# A Minibinder for FixJ

The binder covered a surface formed by a helix near the start of the target, the loop leading into it, and loops and a helix from farther along the chain. The target was the transcriptional regulatory protein FixJ of Brevundimonas mediterranea, possibly a single domain of it, and the binder was a 70-residue minibinder.

Target sequence: MMVAPLVLLVDDDPAVAQSVAFALETEGFRVRRYGSAEALLEAVEDRVGEGAGLRAARCLVLDYHLPGLDGLALLNRLRAASLAGGAILITTHPRRGVCEDAARVGAVLLEKPLIGGALLEAVRDACGLSRLASEP

Starting binder: QRERDEALRERLKEFLDDLEEDIRNGEIKSDESLLYYFSTFVNFITRYMDDDDIVEEMKNLFLEIAEQYQ

Computed backbone of the complex, before any changes:
Amino acid sequence: MMVAPLVLLVDDDPAVAQSVAFALETEGFRVRRYGSAEALLEAVEDRVGEGAGLRAARCLVLDYHLPGLDGLALLNRLRAASLAGGAILITTHPRRGVCEDAARVGAVLLEKPLIGGALLEAVRDACGLSRLASEP
Amino acid sequence: QRERDEALRERLKEFLDDLEEDIRNGEIKSDESLLYYFSTFVNFITRYMDDDDIVEEMKNLFLEIAEQYQ
Repeated sequence: MMVAPLVLLVDDDPAVAQSVAFALETEGFRVRRYGSAEALLEAVEDRVGEGAGLRAARCLVLDYHLPGLDGLALLNRLRAASLAGGAILITTHPRRGVCEDAARVGAVLLEKPLIGGALLEAVRDACGLSRLASEP
Repeated sequence: QRERDEALRERLKEFLDDLEEDIRNGEIKSDESLLYYFSTFVNFITRYMDDDDIVEEMKNLFLEIAEQYQ
């Protein structure tokens, strides 16, 4: 049977991480959670353990305002490490610069608190599941 | 089906136990954090649960737990 799509989640707020993982797992996604940008980057560098499997991730859900390395910088690092999943950036107060930055990198921007329907649809789109692509 | 509804109840109860633990440990840092739990709870019962008795049980449990946040 098909393998459940893998979603990588980076958010340092346990309430957000728990709620997002619960919502996505209920819909059949596999979720791997990381409390920091650094934790995910270390996992990606571990070529023996989980690192090889992480590159199969279909979706990256990244908190924009992470302590230290922010979500945009993290996304750039992940893409350089060959993680090609669809990108979703999440933020509490999107400012004009954040919206422009997300658009430039081709990431979907969602505002916290995450309304369940919007999050789920964004993840499905990022994984290529919501609909067949209709490209000219 | 009863077996499906019981499995969903157990998943939701685990989620609510996590919320209760976070409240007791002071991990709910803001009203916004509680809102994440609330919105996820509402979405779950709205999307997945059909048994009115189970839904009412879960709503009462959420309210009891949320009162501890004050």

All structures and effects described here came from computation, not experiment. Every edit changed a binder residue, and each mutant was compared with the parent sequence, meaning the best design up to that point.

## Helix 2 and its flanks

Once Y37->M was introduced, the predicted interaction with the target strengthened. The tyrosine in helix 2 had rested on target A15, whereas methionine reached both A15 and Q18, and binder Y36 gained contact with target S19. A flexible, nonpolar chain probably followed this surface better than a rigid ring. The mutant became the parent sequence.

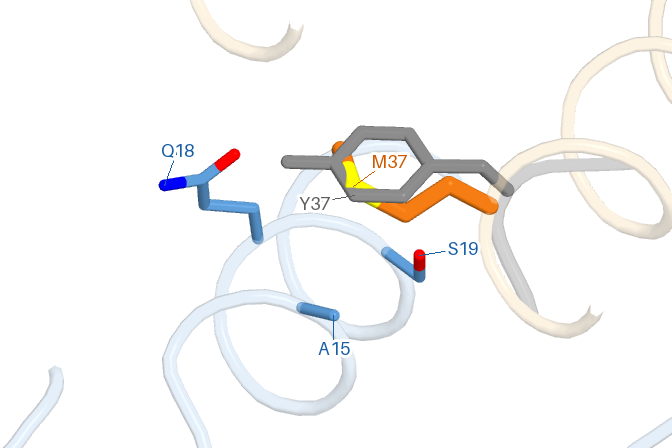
Y37->M is shown with target A15, Q18 and S19, with the old side chain gray, the new one orange and target residues blue. Only one of the repeated predictions is pictured each time, with dashes for its possible hydrogen bonds; the text follows the consensus of the predictions, so the two can differ.

Edited by R11->D and Y48->Q, the binder was predicted to bind far less strongly, and it could not be placed reliably. R11 in helix 1 had packed on target F22 and hydrogen-bonded to its backbone and to T26; Y48 in helix 2 had lain against target T26 and E27, hydrogen-bonding to the latter. Either substitution could have been responsible.

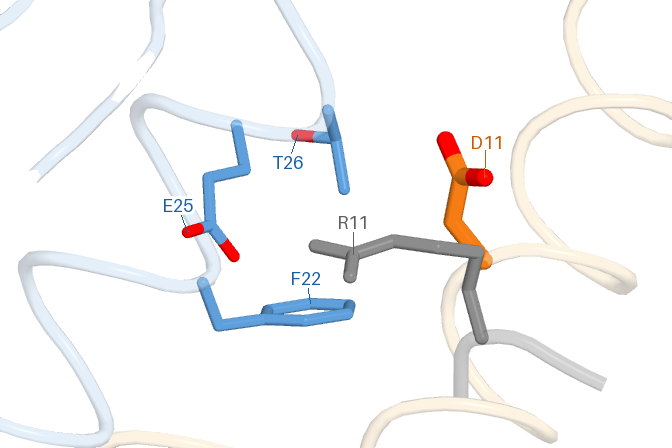
R11->D is shown with target F22, E25 and T26.

The computed outcome of N43->S with R47->Y was a large loss, leaving the binding arrangement uncertain. In helix 2, N43 had only grazed target residues 114 to 116, while R47 had formed a salt bridge with target E27, despite lying near the positive R124. Removing that bridge was a plausible but unisolated cause.

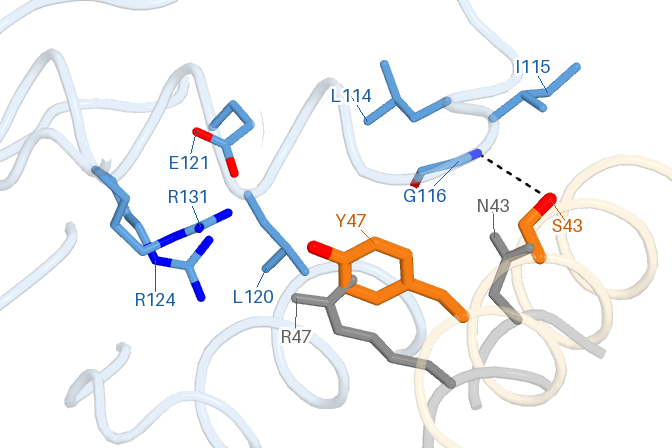
R47->Y and N43->S are shown with target L114, G116, L120 and R124.

Once M37->T was introduced, the modelled interaction weakened sharply, and no dependable complex emerged. Threonine, short and branched near the backbone, probably could not cover target A15 and Q18 as methionine had, and it is also less suited to a helix.

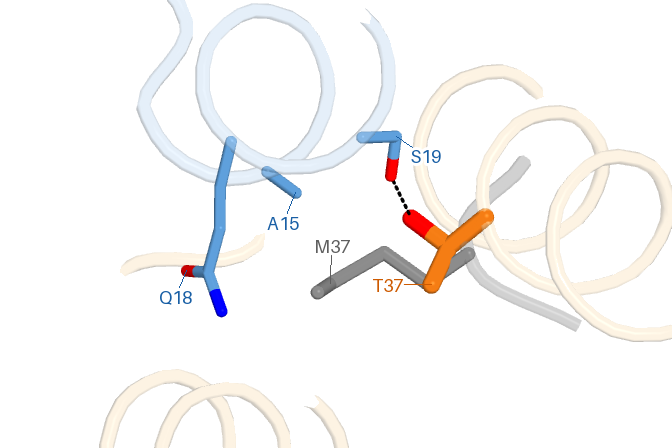
M37->T is shown with target A15, Q18 and S19.

Edited by E27->S, the binder was expected to bind about as strongly as before. This loop glutamate had merely brushed target P14, and serine made no lasting contact, so little seemed to depend on it. The edit was not kept.

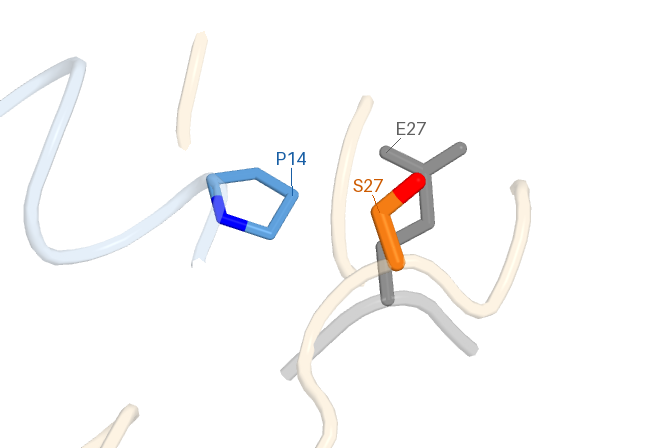
Binder E27->S is shown with target P14.

The predicted outcome of D22->N with R47->E was a large loss, with no trustworthy placement. D22 in helix 1 had hydrogen-bonded to target Q18, something asparagine could also do in principle. Suspicion therefore fell on the charge reversal at 47, which would turn attraction to target E27 into repulsion.

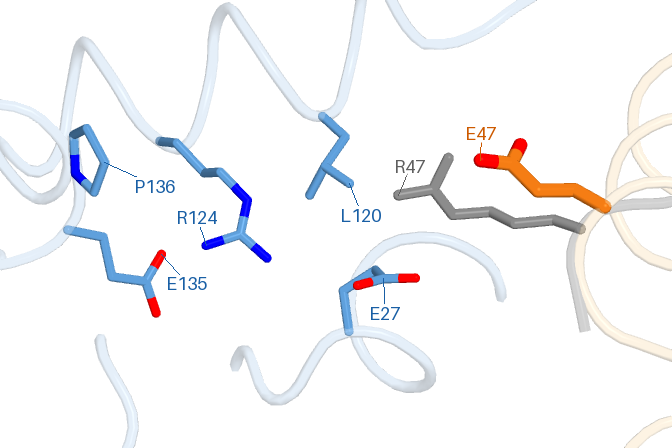
R47->E is shown with target E27, L120 and R124.

Once Y36->M was introduced, the computed interaction strengthened. Methionine kept the tyrosine's packing on target V16, S19, P113 and L114, but gave up contact with K112 and a hydrogen bond to the L114 backbone. Binder N43 now bonded to the backbone of target L114 and G116, suggesting that the slimmer side chain let helix 2 settle against this loop. The edit was carried forward.

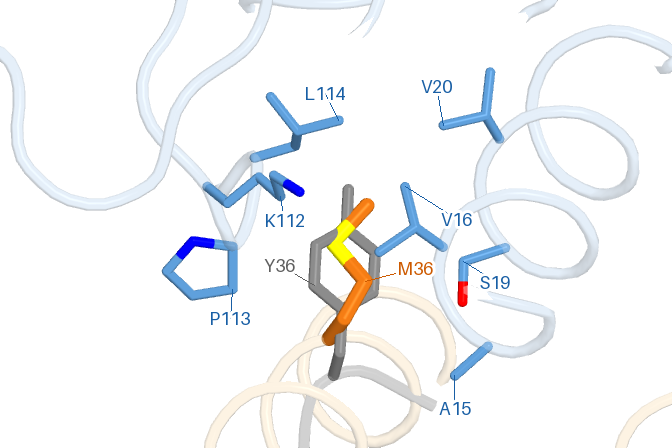
Y36->M is shown with target V16, S19, K112, P113 and L114.

## Around target F22 and T26

Edited by F15->L, the binder was predicted to bind far less strongly, and its position became uncertain. F15 in helix 1 had packed against target F22. Leucine is also hydrophobic, so the size or flat face of the ring was probably what mattered.

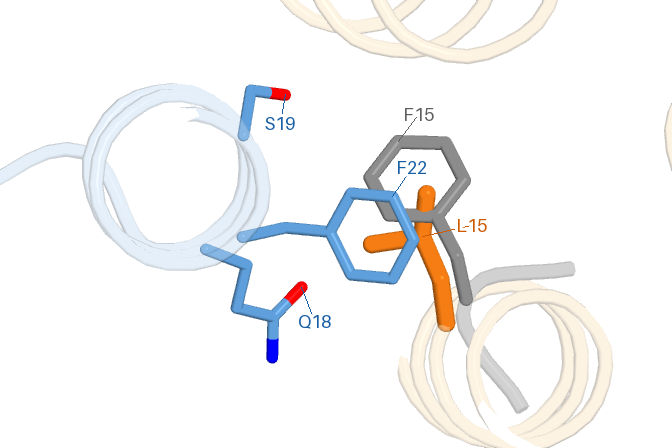
F15->L is shown with target Q18, S19 and F22.

The modelled outcome of L12->M with D18->P, both in helix 1, was essentially no change. Methionine lay on target F22 as leucine had, proline skimmed target Q18 as aspartate had, and binder F15 gained contact with Q18. Proline usually disturbs helices, but no net penalty appeared. Neither edit was retained.

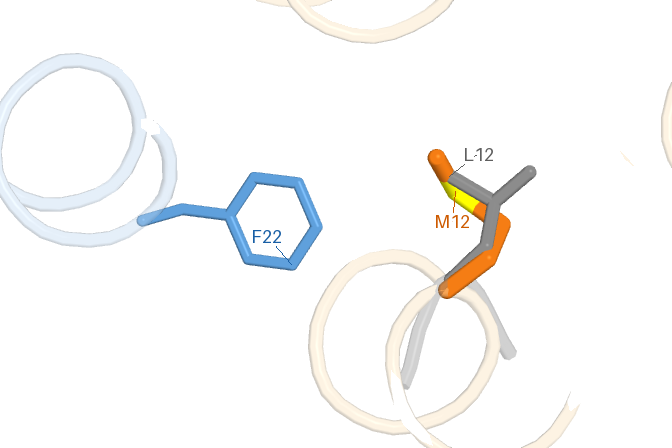
L12->M is shown with target F22.

Once Y48->I was introduced, the predicted interaction weakened greatly, leaving no reliable model of the complex. Isoleucine could not supply tyrosine's hydrogen bond to target E27 and probably covered T26 poorly. This single edit suggested that Y48->Q alone might have explained the earlier loss.

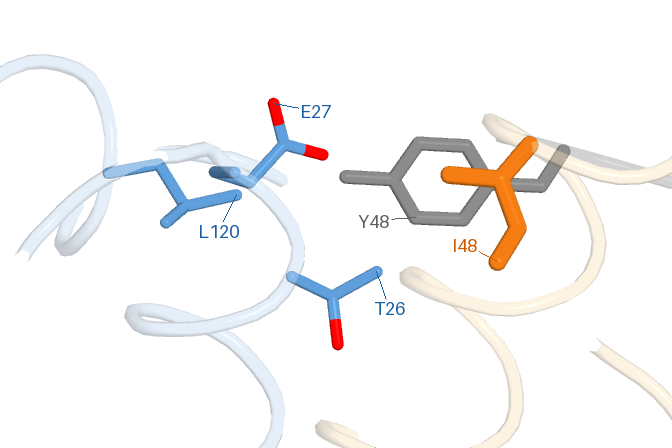
Y48->I is shown with target T26, E27 and L120.

## The binder loop and neighboring helices

Edited by D18->S and K29->R, the binder was expected to bind more strongly. Serine hydrogen-bonded to target Q18, which aspartate had scarcely reached. In the loop, lysine had lacked a stable partner, but arginine formed a salt bridge with target D12, bonded to its backbone and packed on D13. Its broad, positive tip suited this acidic patch, although the credit could not be divided. Both edits entered the parent sequence.

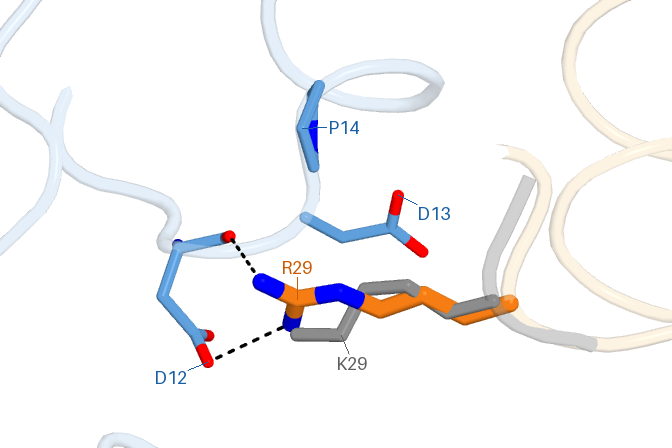
K29->R is shown with target D12, D13 and P14.

The computed outcome of R29->H with M37->N was a large loss. Histidine let go of target D12 and D13, while asparagine traded packing for hydrogen bonds to the target's A15 backbone and Q18. Along helix 2, S39 gained contact with target I115 and the M36 backbone bonded to target S19, but T40, N43 and R47 lost packing. The new polar contacts apparently did not compensate.

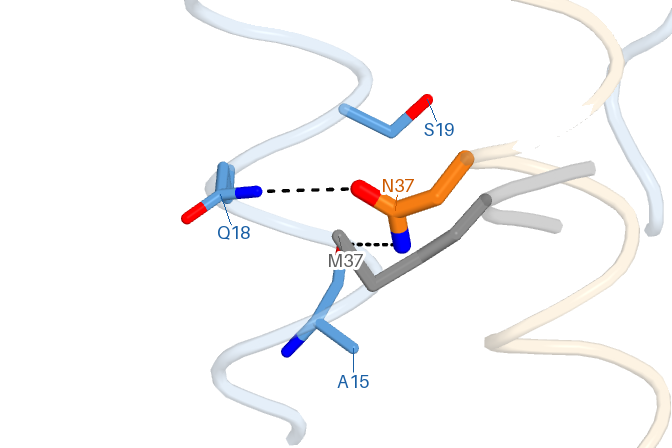
M37->N is shown with target A15, Q18 and S19.

Once E32->R was introduced, the modelled interaction weakened. Arginine, early in helix 2, packed on target T92, which glutamate had only grazed, but binder N43 and R47 lost packing on target G116 and L120. The local gain may have shifted the rest of the helix.

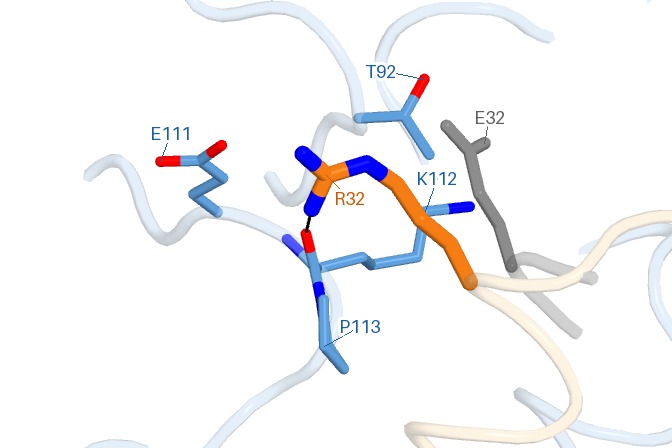
E32->R is shown with target T92, K112 and P113.

Edited by D22->L, the binder was predicted to bind more strongly. Aspartate had by then been making little contact with target Q18. Leucine instead packed on target P14, whose nonpolar ring was a natural partner, and binder S18 gained packing on Q18. This mutant became the parent sequence.

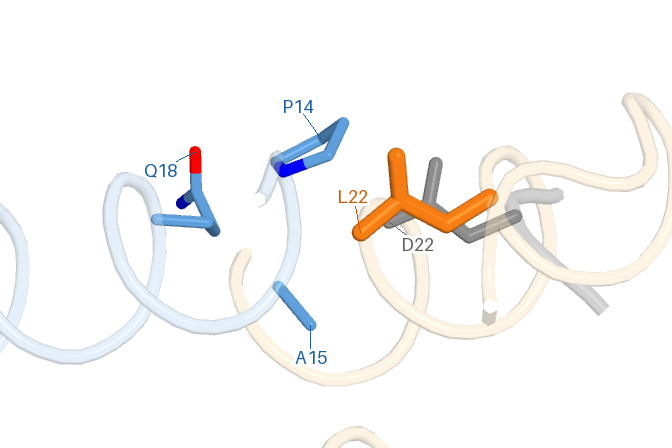
D22->L is shown with target P14, A15 and Q18.

The computed outcome of L22->E was a loss. Glutamate still packed on target P14, so the contacts alone did not explain it. As with the original aspartate, a charge probably suited this spot less well than a hydrocarbon side chain.

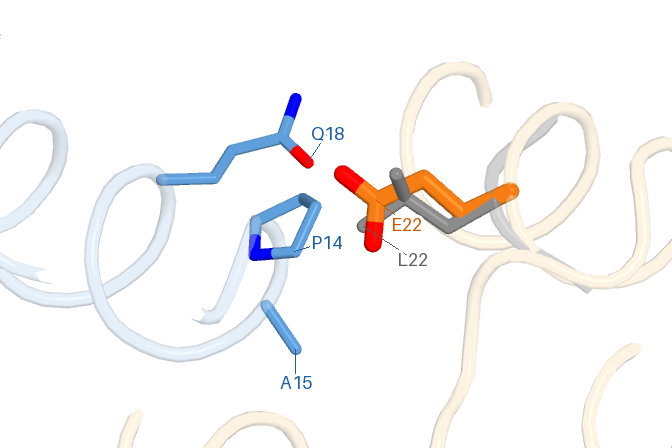
L22->E is shown with target P14, A15 and Q18.

## The F22 and T26 patch revisited

Once R11->S was introduced, the predicted interaction persisted almost unaltered. Serine barely reached target F22, and arginine's packing and hydrogen bonds with F22 and T26 disappeared. These contacts were apparently dispensable, perhaps because water could replace them. The parent sequence kept R11.

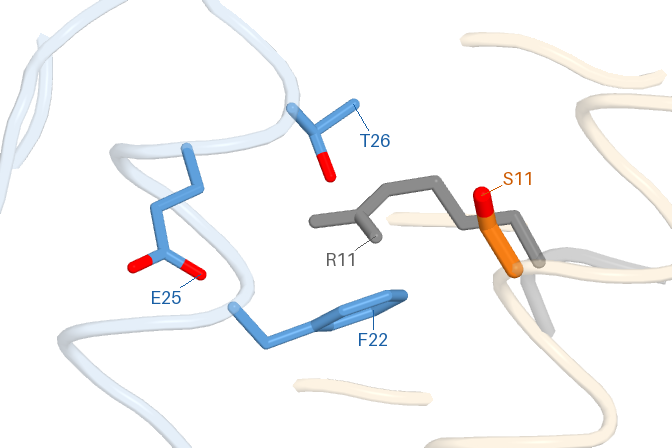
R11->S is shown with target F22, E25 and T26.

Edited by R29->P and Y48->H, the binder was expected to bind less strongly. Histidine preserved tyrosine's packing on target T26 and hydrogen bond to E27, whereas proline touched target D13 but lost arginine's bonds to D12. Binder S39 gained a hydrogen bond to the target's L114 backbone, and binder T40 lost one to target S19. Position 29 seemed the likelier cause, though it was not tested alone.

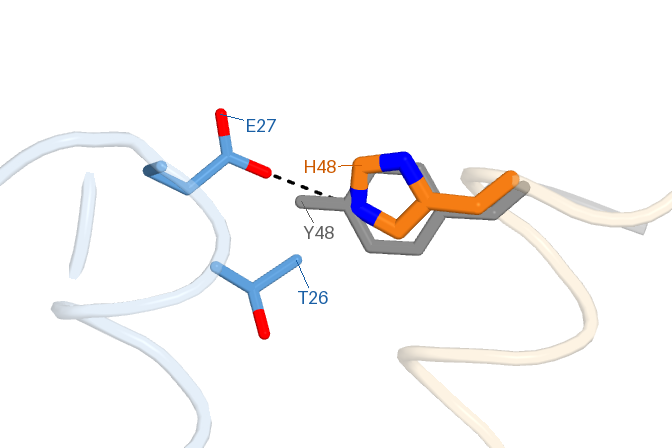
Y48->H is shown with target T26 and E27.

The modelled outcome of R11->Q with F15->R was a large loss. Glutamine only brushed target F22, and the new arginine packed on F22 but no longer on Q18. Binder S18, M36 and T40 also lost contacts with target Q18 or S19. Since serine had been tolerated at 11 and leucine had not at 15, the missing phenyl ring was the stronger suspect.

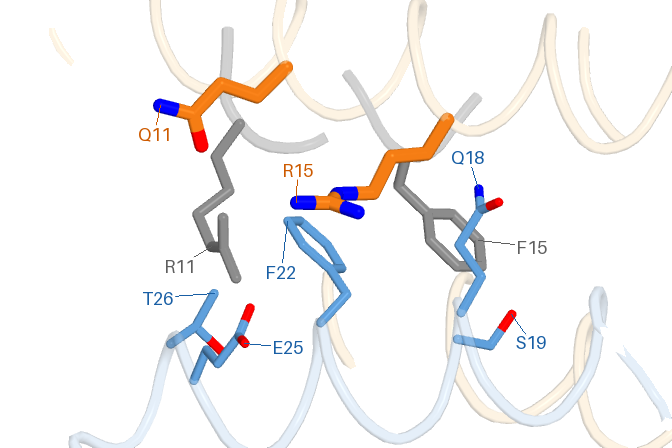
F15->R and R11->Q are shown with target Q18, F22 and T26.

Once F44->Y was introduced, the predicted interaction weakened. The helix 2 ring still packed on target F22 and T26, and now also touched A23 and E27, hydrogen-bonding to the A23 backbone and to E27. However, binder T40 lost its hydrogen bond to target S19, and binder N43 lost its bonds to the target's L114 and G116 backbone. Accommodating the hydroxyl may have displaced the helix.

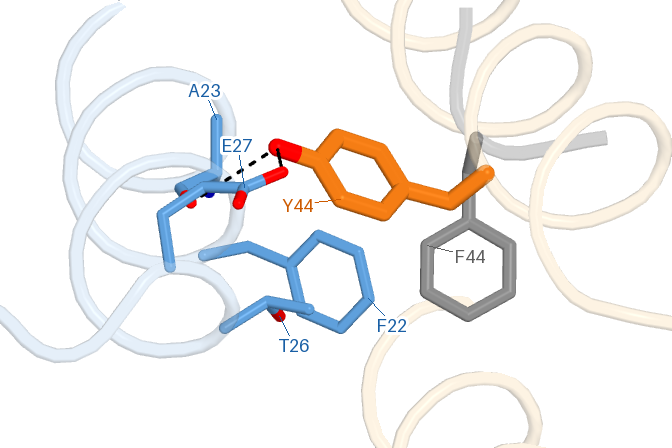
F44->Y is shown with target F22, A23, T26 and E27.

## The whole interface

The best design combined D18->S, D22->L, K29->R, Y36->M and Y37->M. It was predicted to bind far better than the starting binder, with a confidently modelled interface.

Final binder: QRERDEALRERLKEFLDSLEELIRNGEIRSDESLLMMFSTFVNFITRYMDDDDIVEEMKNLFLEIAEQYQ

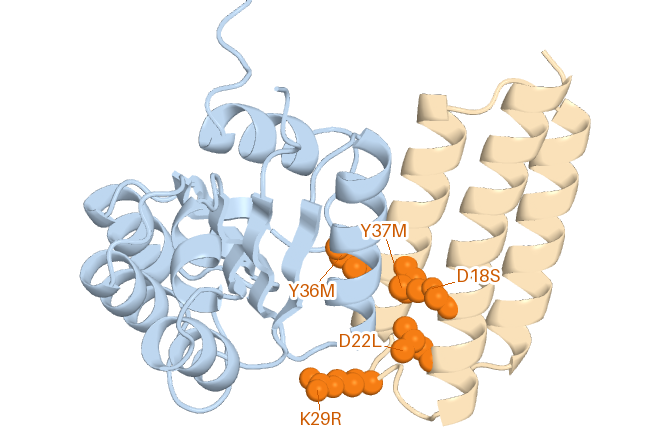
The final complex is shown with the target pale blue, the binder pale orange and side chains that differ from the start as orange spheres.

The predictions favored a nonpolar center: phenylalanine at binder positions 15 and 44 against target F22, methionine at 36 between target V16 and the P113 loop, methionine at 37 over target A15, and leucine at 22 on target P14. Around it they favored tyrosine at 48 for target E27 and, on evidence from paired edits only, arginines at 29 and 47 for target D12 and E27, and serine at 18 for target Q18. Binder T40 and N43 supplied hydrogen bonds to target S19 and the backbone of L114 and G116, while binder positions 11 and 27 tolerated serine.

The predictions argued against replacing the ring at 15, short polar side chains at 37, acids at 22 and isoleucine at 48. They also disfavored arginine at 32 and tyrosine at 44, whose added contacts came with losses elsewhere along helix 2.